# Shaping a helical binder for a DUF2147 protein

An exposed phenylalanine sits on a strand of this target, a DUF2147 domain-containing protein from Candidatus Yanofskybacteria, beside a loop bearing a methionine and another phenylalanine. The binder was a helical miniprotein of 92 residues.

Target sequence: MKKEYFLKCWVGPGMFPDERSICFKDKDGNDISGFVWAGAVDEENGLVRVDICNETLDVFLVTNGGWELFMSRRVWVPKDAIVIKNKEK

Starting binder: NRFLEALRNVLDNNEPEYIFSLMERYMRYLQEEVRGSPGTRSEISKASEIESMSDYVSDEYQNGNMSLAEFKEEALDVIIAMRELVRELQQQ

In silico complex, binder last:
């Protein structure tokens, strides 16, 4: 079974129907925001799919293809901001 | 407007490199919409003006002739103009 990682975030409208804005806090409490593909977002639950790039005891380094491809942005977030889902049904 | 608020948050909370990429991606989308739609001469002219402004804003900031705050305000205006024109084209 593959694990999927989701980041808790505020979700808002994007420029196009297949796009959403997101906003979340990094490990230091700074606001991080961007536009991501709508298919990566669970708008009802306020989650965005992320990849885990690295981790320490207290934090994950996360990315999403929408913001990494153009700006090499990887963000450290608290581990309690991540929701892990273990099974695709 | 909820989009304007979201856009302002994105521009305020990101590096200039992300803003350049965003404008470039949205400009390419606009160009594809113009090519794929029977736009009026007015809409074709608007798209060209927006492209020129996008290039101008990016160039002036990179050349040191525009502050970061000014760049963000100009980028916001350009992106809104792109969105409005795309929505207008899609209504045809």
């Amino acid at each position: 079974m593959k694990k999927e990682y989701f980041l808790k975030c505020w979700v808002g409208p994007g420029m196009f129907p297949d796009e959403r804005s997101i906003c979340f806090k990094d490990k230091d409490g700074n606001d991080i925001s961007g536009f991501v593909w709508a298919g990566a977002v669970d708008e009802e639950n306020g989650l965005v799919r992320v990849d885990i790039c690295n981790e320490t005891l207290d934090v994950f380094l996360v990315t999403n293809g929408g913001w990494e491809l153009f700006m090499s942005r990887r963000v450290w977030v608290p581990k309690d901001a991540i929701v892990i889902k273990n099974k695709e049904k | 407007n909820r989009f304007l608020e979201a856009l302002r948050n994105v521009l305020d909370n990101n590096e200039p490199e992300y803003i350049f990429s965003l404008m470039e991606r949205y400009m390419r989308y606009l160009q594809e919409e113009v090519r794929g739609s029977p736009g009026t001469r007015s809409e074709i002219s608007k798209a060209s003006e927006i492209e020129s402004m996008s290039d101008y804003v990016s160039d002036e900031y990179q050349n040191g002739n525009m502050s970061l705050a000014e760049f963000k305000e100009e980028a916001l205006d350009v992106i809104i103009a792109m969105r409005e024109l795309v929505r207008e084209l899609q209504q045809q």

All structures and binding outcomes described here were predicted computationally, not measured.

Initially, binder helix 1 lay across target P13 and the strand from S33 to F35. Helix 2 reached target F35 and E19, and joined helix 4 around the loop carrying target M15 and F16. Each candidate was made from the current lead and compared with it. Residues belong to the binder unless marked as the target's.

## Y26→R + R83→F

This pair was predicted to be neutral, and the starting design remained the lead. On helix 2, R26 replaced tyrosine's hydrogen bond to target E19 with a salt bridge, while R25 lost its own bridge to that glutamate. On helix 4, F83 still packed against target M15 but no longer hydrogen-bonded to its backbone. Gains and losses may have cancelled.

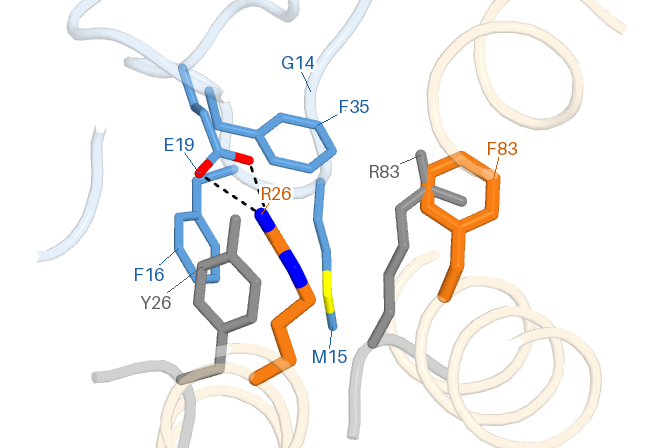
Y26→R + R83→F near target M15, F16, E19 and F35, with old side chains gray, new ones orange and target residues blue. Each close-up shows one of several predicted models, with close polar atoms joined by dashes; the text goes by what most predictions agree on, which may be fewer bonds.

## R83→K

Predicted affinity increased with R83→K, which became the current lead. Lysine kept the positive charge but only grazed target M15, giving up arginine's backbone hydrogen bond. N13 also lost its bond to target S33. These contacts did not explain the gain.

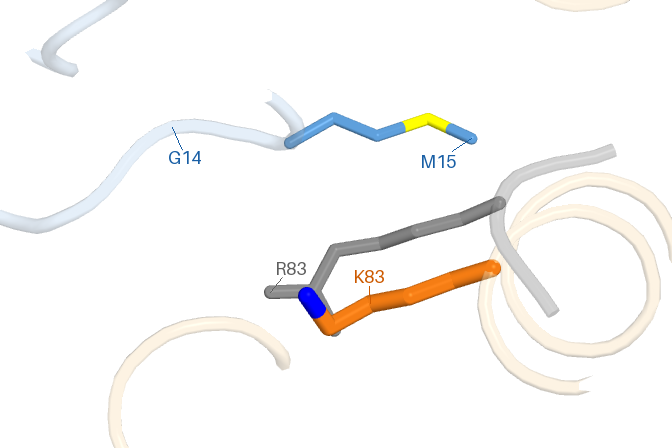
R83→K beside target G14 and M15.

## F3→V + L22→W

This candidate ranked far worse and had no reliable binding pose. F3, on helix 1, had covered target P13, G14, M15 and F35, while L22, on helix 2, had rested against target F35. Valine may have left a gap, or tryptophan may have crowded the target ring.

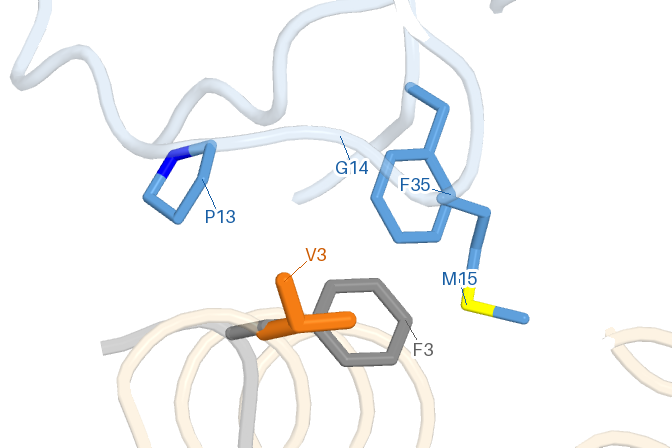
F3→V with target P13, G14, M15 and F35.

## Y18→W + R25→L

Predicted affinity fell sharply for these helix 2 substitutions, and the binder could not be placed with confidence. In the lead, Y18 hydrogen-bonded to the backbone of target F35 and L69, and R25 formed a salt bridge with target E19. Tryptophan lacks the hydroxyl and leucine the charge, so either could have been responsible.

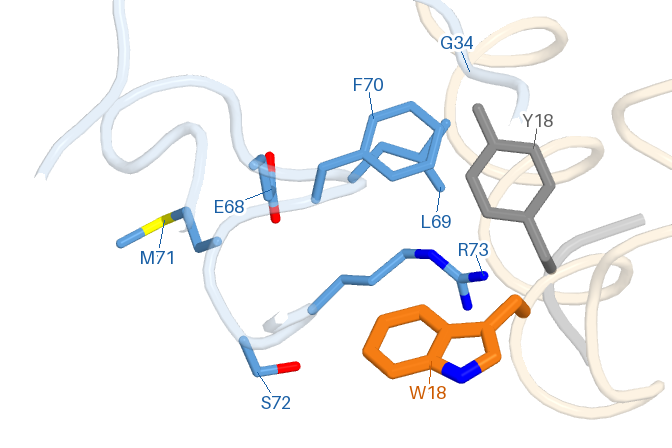
Y18→W near target G34, L69, F70 and M71.

## R25→H + Y29→F

The pair was predicted to bind more weakly. H25 stayed against target L69 but lost the salt bridge to target E19. Farther along helix 2, F29 packed on target F16 as tyrosine had. The missing charge was a plausible cause, although it was not tested alone.

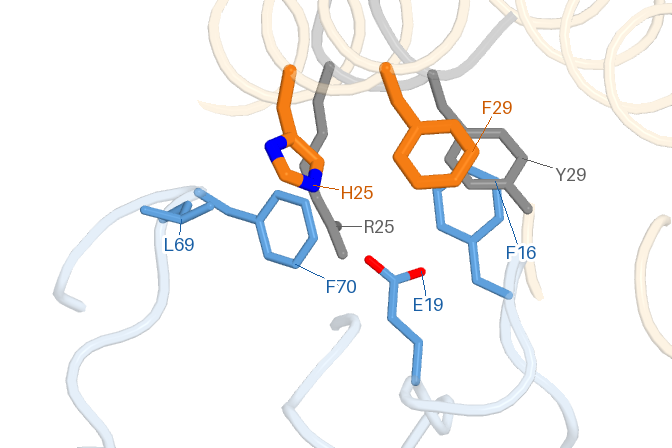
R25→H + Y29→F with target F16, E19, L69 and F70.

## A6→Q + Y26→F

Together these were predicted to be deleterious. Q6 reached from helix 1 to pack on target W10 and hydrogen-bond to target S21 and the I22 backbone. F26, lacking a hydroxyl, lost the bond to target E19, and its packing shifted from target F16 to F35. Added contacts evidently did not guarantee a better rank.

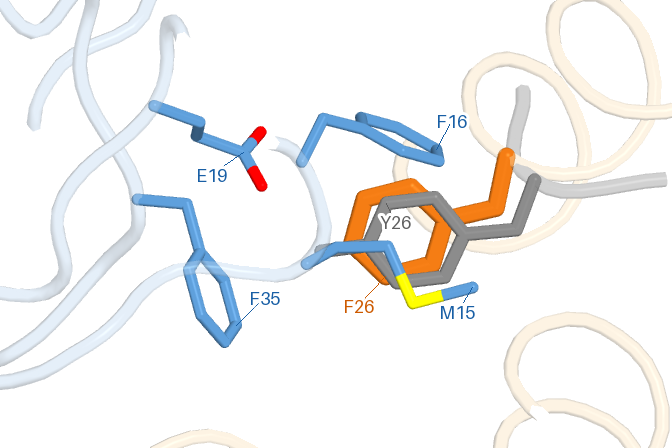
Y26→F among target M15, F16, E19 and F35.

## N9→D + Y29→I

This combination ranked worse. N9, on helix 1, had made a backbone hydrogen bond with target S33, whereas D9 hardly reached that residue. I29 still met target F16. A negative charge near target D31 may have been unwelcome, though isoleucine could also have contributed.

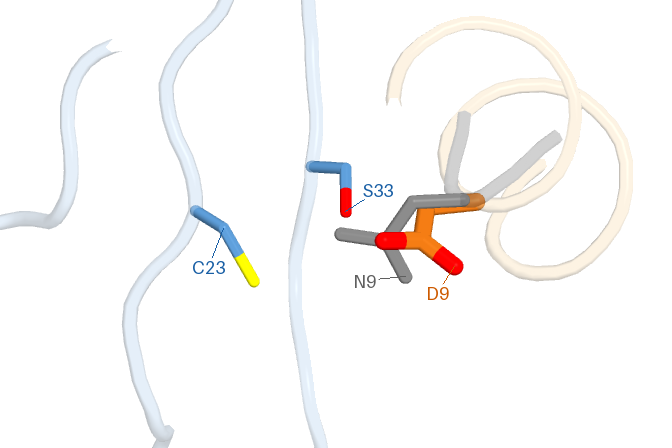
N9→D beside target C23 and S33.

## F3→M + N14→K + R25→H

The triple substitution was predicted to bind far more weakly, with no dependable pose. It removed the F3 ring from target P13 and M15, the R25 charge from target E19, and the loop asparagine that hydrogen-bonded to the target S33 backbone. Their separate costs could not be distinguished.

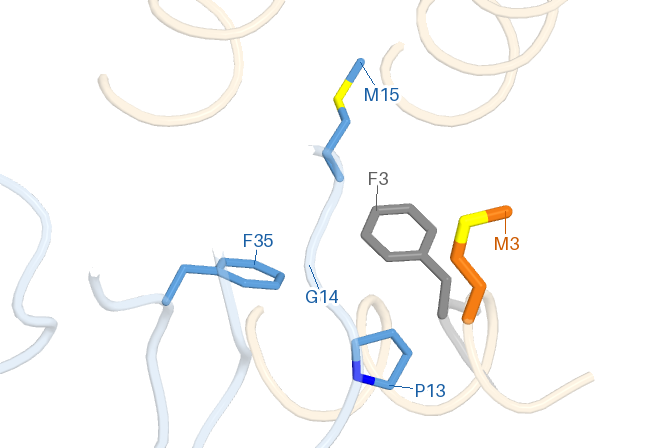
F3→M near target P13, G14, M15 and F35, with the variant laid onto the earlier design's pose.

## Y18→F + R25→Y

Predicted affinity decreased steeply, leaving the binder's placement uncertain. Phenylalanine preserved the ring at 18 but not the hydroxyl suited to bonding with the target backbone. Tyrosine at 25 could not form a salt bridge with target E19. Because both positions changed together again, neither loss was isolated.

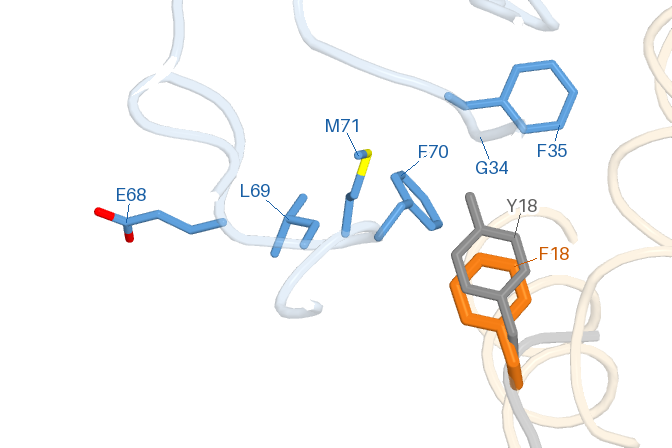
Y18→F near target F35, L69, F70 and M71.

## A6→G + Y18→S + Y26→N

These substitutions ranked much worse and yielded no trustworthy complex. A6 had made little contact, but Y18 had packed on target L69 and F70, and Y26 on target M15, F16 and E19. Shrinking both tyrosines probably removed too much packing surface.

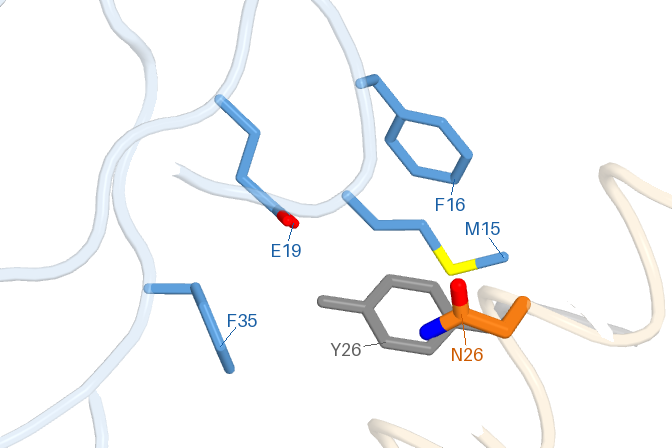
Y26→N near target M15, F16, E19 and F35, with the variant laid onto the earlier design's pose.

## N9→R + S21→A

This candidate was predicted to bind more tightly and became the current lead. R9 kept the backbone hydrogen bond with target S33 and added packing on target W10, C23 and S33, while N13 regained its bond to that serine. Position 21, on helix 2, had no consistent target contact before or after. Arginine's reach was the likelier explanation, although alanine may have stabilized the helix.

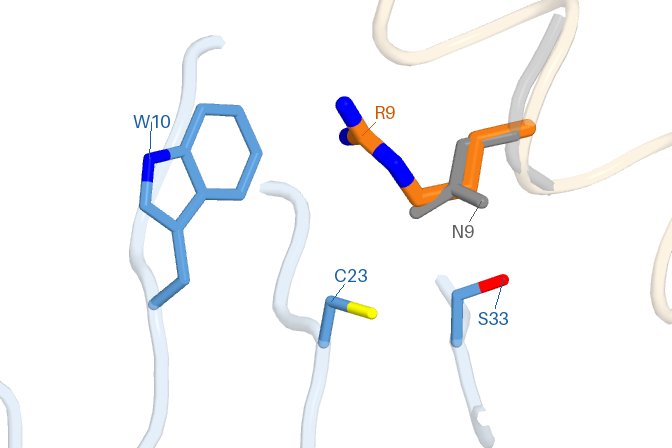
N9→R with target W10, C23 and S33.

## L22→F + Y29→N

The pair was predicted to be strongly deleterious, and no convincing pose emerged. L22 had packed on target F35, and Y29 on target F16. This second aromatic replacement at 22 suggested limited room there, but the short, polar N29 might equally have left target F16 uncovered.

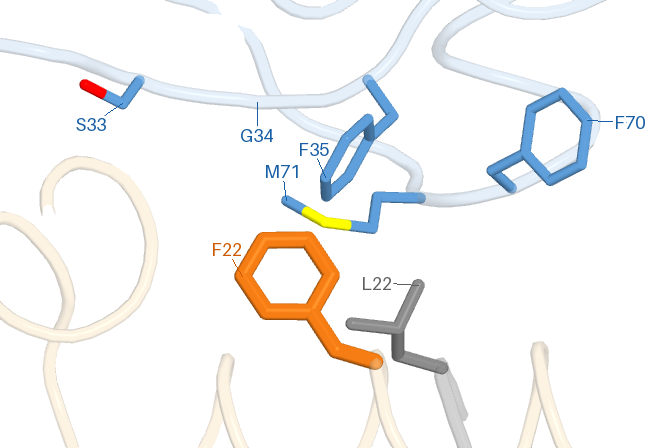
L22→F near target S33, G34, F35 and M71.

## L7→G

On its own, L7→G caused a large decrease in predicted affinity. Leucine had packed from helix 1 onto target F35, which glycine scarcely touched. R9 and V10 also lost their packing on target S33. Glycine probably both removed hydrophobic cover and loosened the helix.

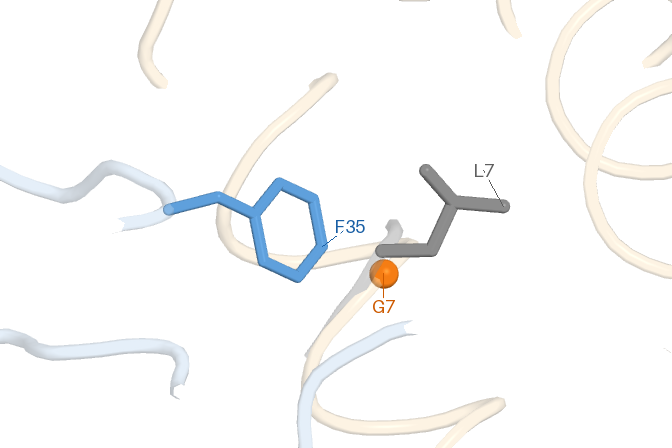
L7→G beside target F35.

## Y26→I

This single substitution ranked worse. Isoleucine kept the packing on target M15 and F16 but lost all contact with target E19, and F3 slipped off target F35. Together with the earlier variants, this suggested that position 26 benefited from a long side chain able to donate a hydrogen bond to the glutamate.

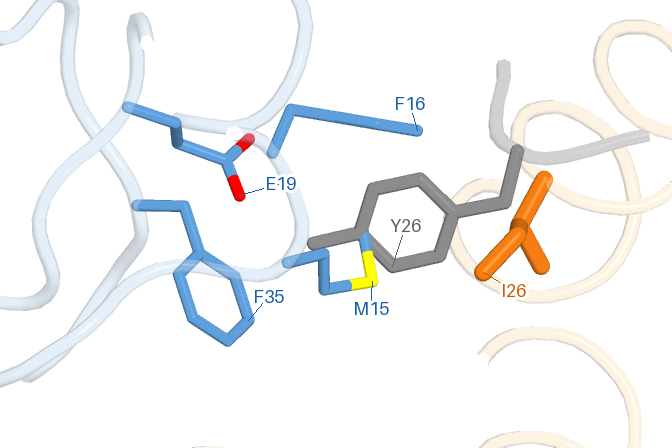
Y26→I among target M15, F16, E19 and F35.

## R9→S + N14→R

Predicted binding was much weaker with this pair. S9 hydrogen-bonded to target S33 but gave up the packing on target W10 and C23. R14 retained the bond to the target S33 backbone, yet placed a positive charge near target R73, previously a hydrogen-bond partner of N14. Lost packing and repulsion probably both mattered.

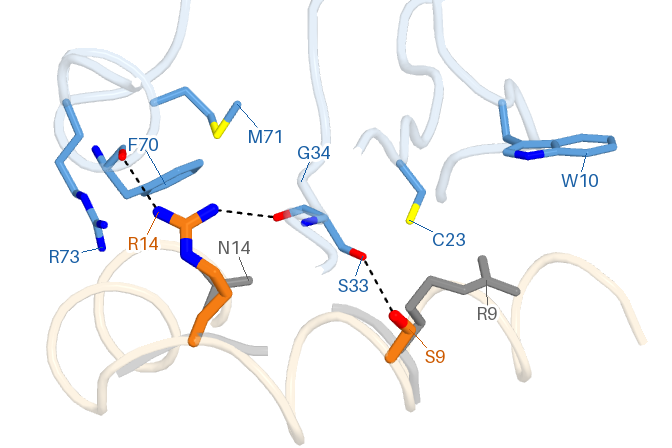
R9→S + N14→R with target W10, C23, S33 and R73.

## V10→I + Y29→R + I79→M

Predicted affinity increased, making this candidate the current lead. On helix 1, I10 covered target S33, G34 and F35, as valine had. R29 kept the packing on target F16 and added a salt bridge to target D18. On helix 4, M79 settled against target M15, which isoleucine had only brushed. R9 lost some packing and Y18 its bond to the target F35 backbone, but the gains apparently outweighed this. No substitution could be credited individually.

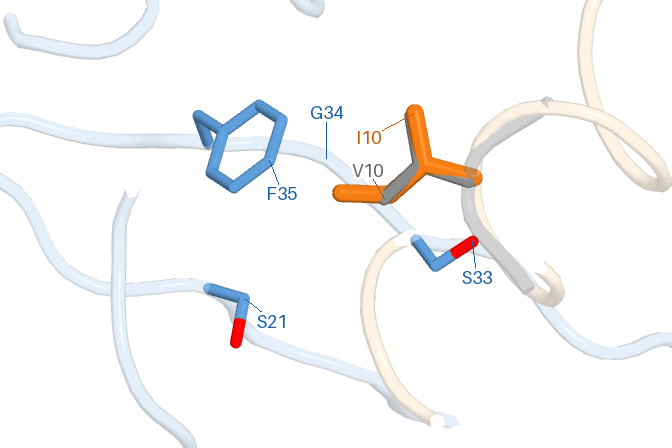
V10→I near target S21, S33, G34 and F35.

## A6→G + Y18→D

The pair was predicted to be beneficial and was carried forward. G6 largely lost alanine's contact with target W10, while R2 and E5 gained packing there, perhaps because helix 1 could shift. Binder D18 touched target M71 in place of tyrosine's partners, target L69 and F70. Tyrosine at 18 was therefore dispensable in this background, so the earlier losses involving it may have owed much to the accompanying substitutions.

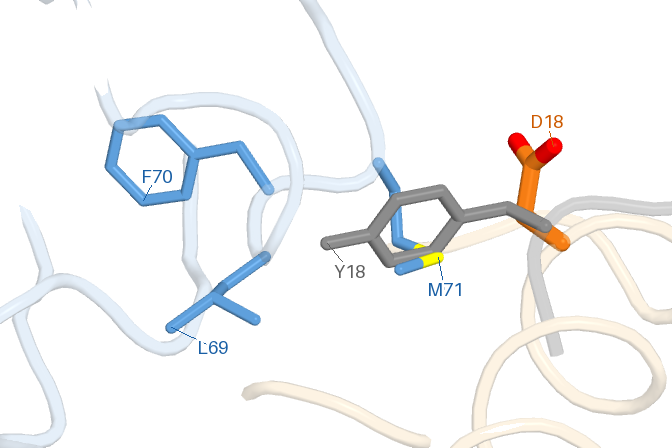
Y18→D near target L69, F70 and M71.

## What this target wants from a binder

The last candidate was the best overall, ranking far better than the start with a confidently predicted interface. It carried A6→G + N9→R + V10→I + Y18→D + S21→A + Y29→R + I79→M + R83→K.

Final binder: NRFLEGLRRILDNNEPEDIFALMERYMRRLQEEVRGSPGTRSEISKASEIESMSDYVSDEYQNGNMSLAEFKEEALDVMIAMKELVRELQQQ

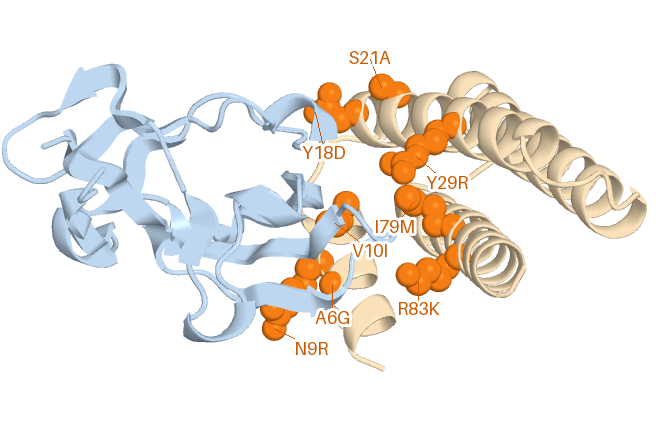
The final complex, with the target pale blue, the binder pale orange and side chains that differ from the start as orange spheres.

The predictions favored hydrophobic cover for target F35, from L7, I10 and L22, and for target P13 and M15, from F3 and M79. They also favored hydrogen-bond donors with enough reach for the target's acids: Y26 for target E19 and R29 for target D18, both also packing on target F16. Along the strands, they favored a long R9 against target W10 and neutral amides at 13 and 14 for target S33. Lysine outranked arginine at 83, and in the final model it did hydrogen-bond to the target G14 and M15 backbone.

The clearest changes to avoid were glycine at 7 and isoleucine at 26, each tested alone. Evidence from combinations also argued against aromatics at 22, a positive charge at 14, and replacing F3 or R25, although the R25 salt bridge was absent from the final model.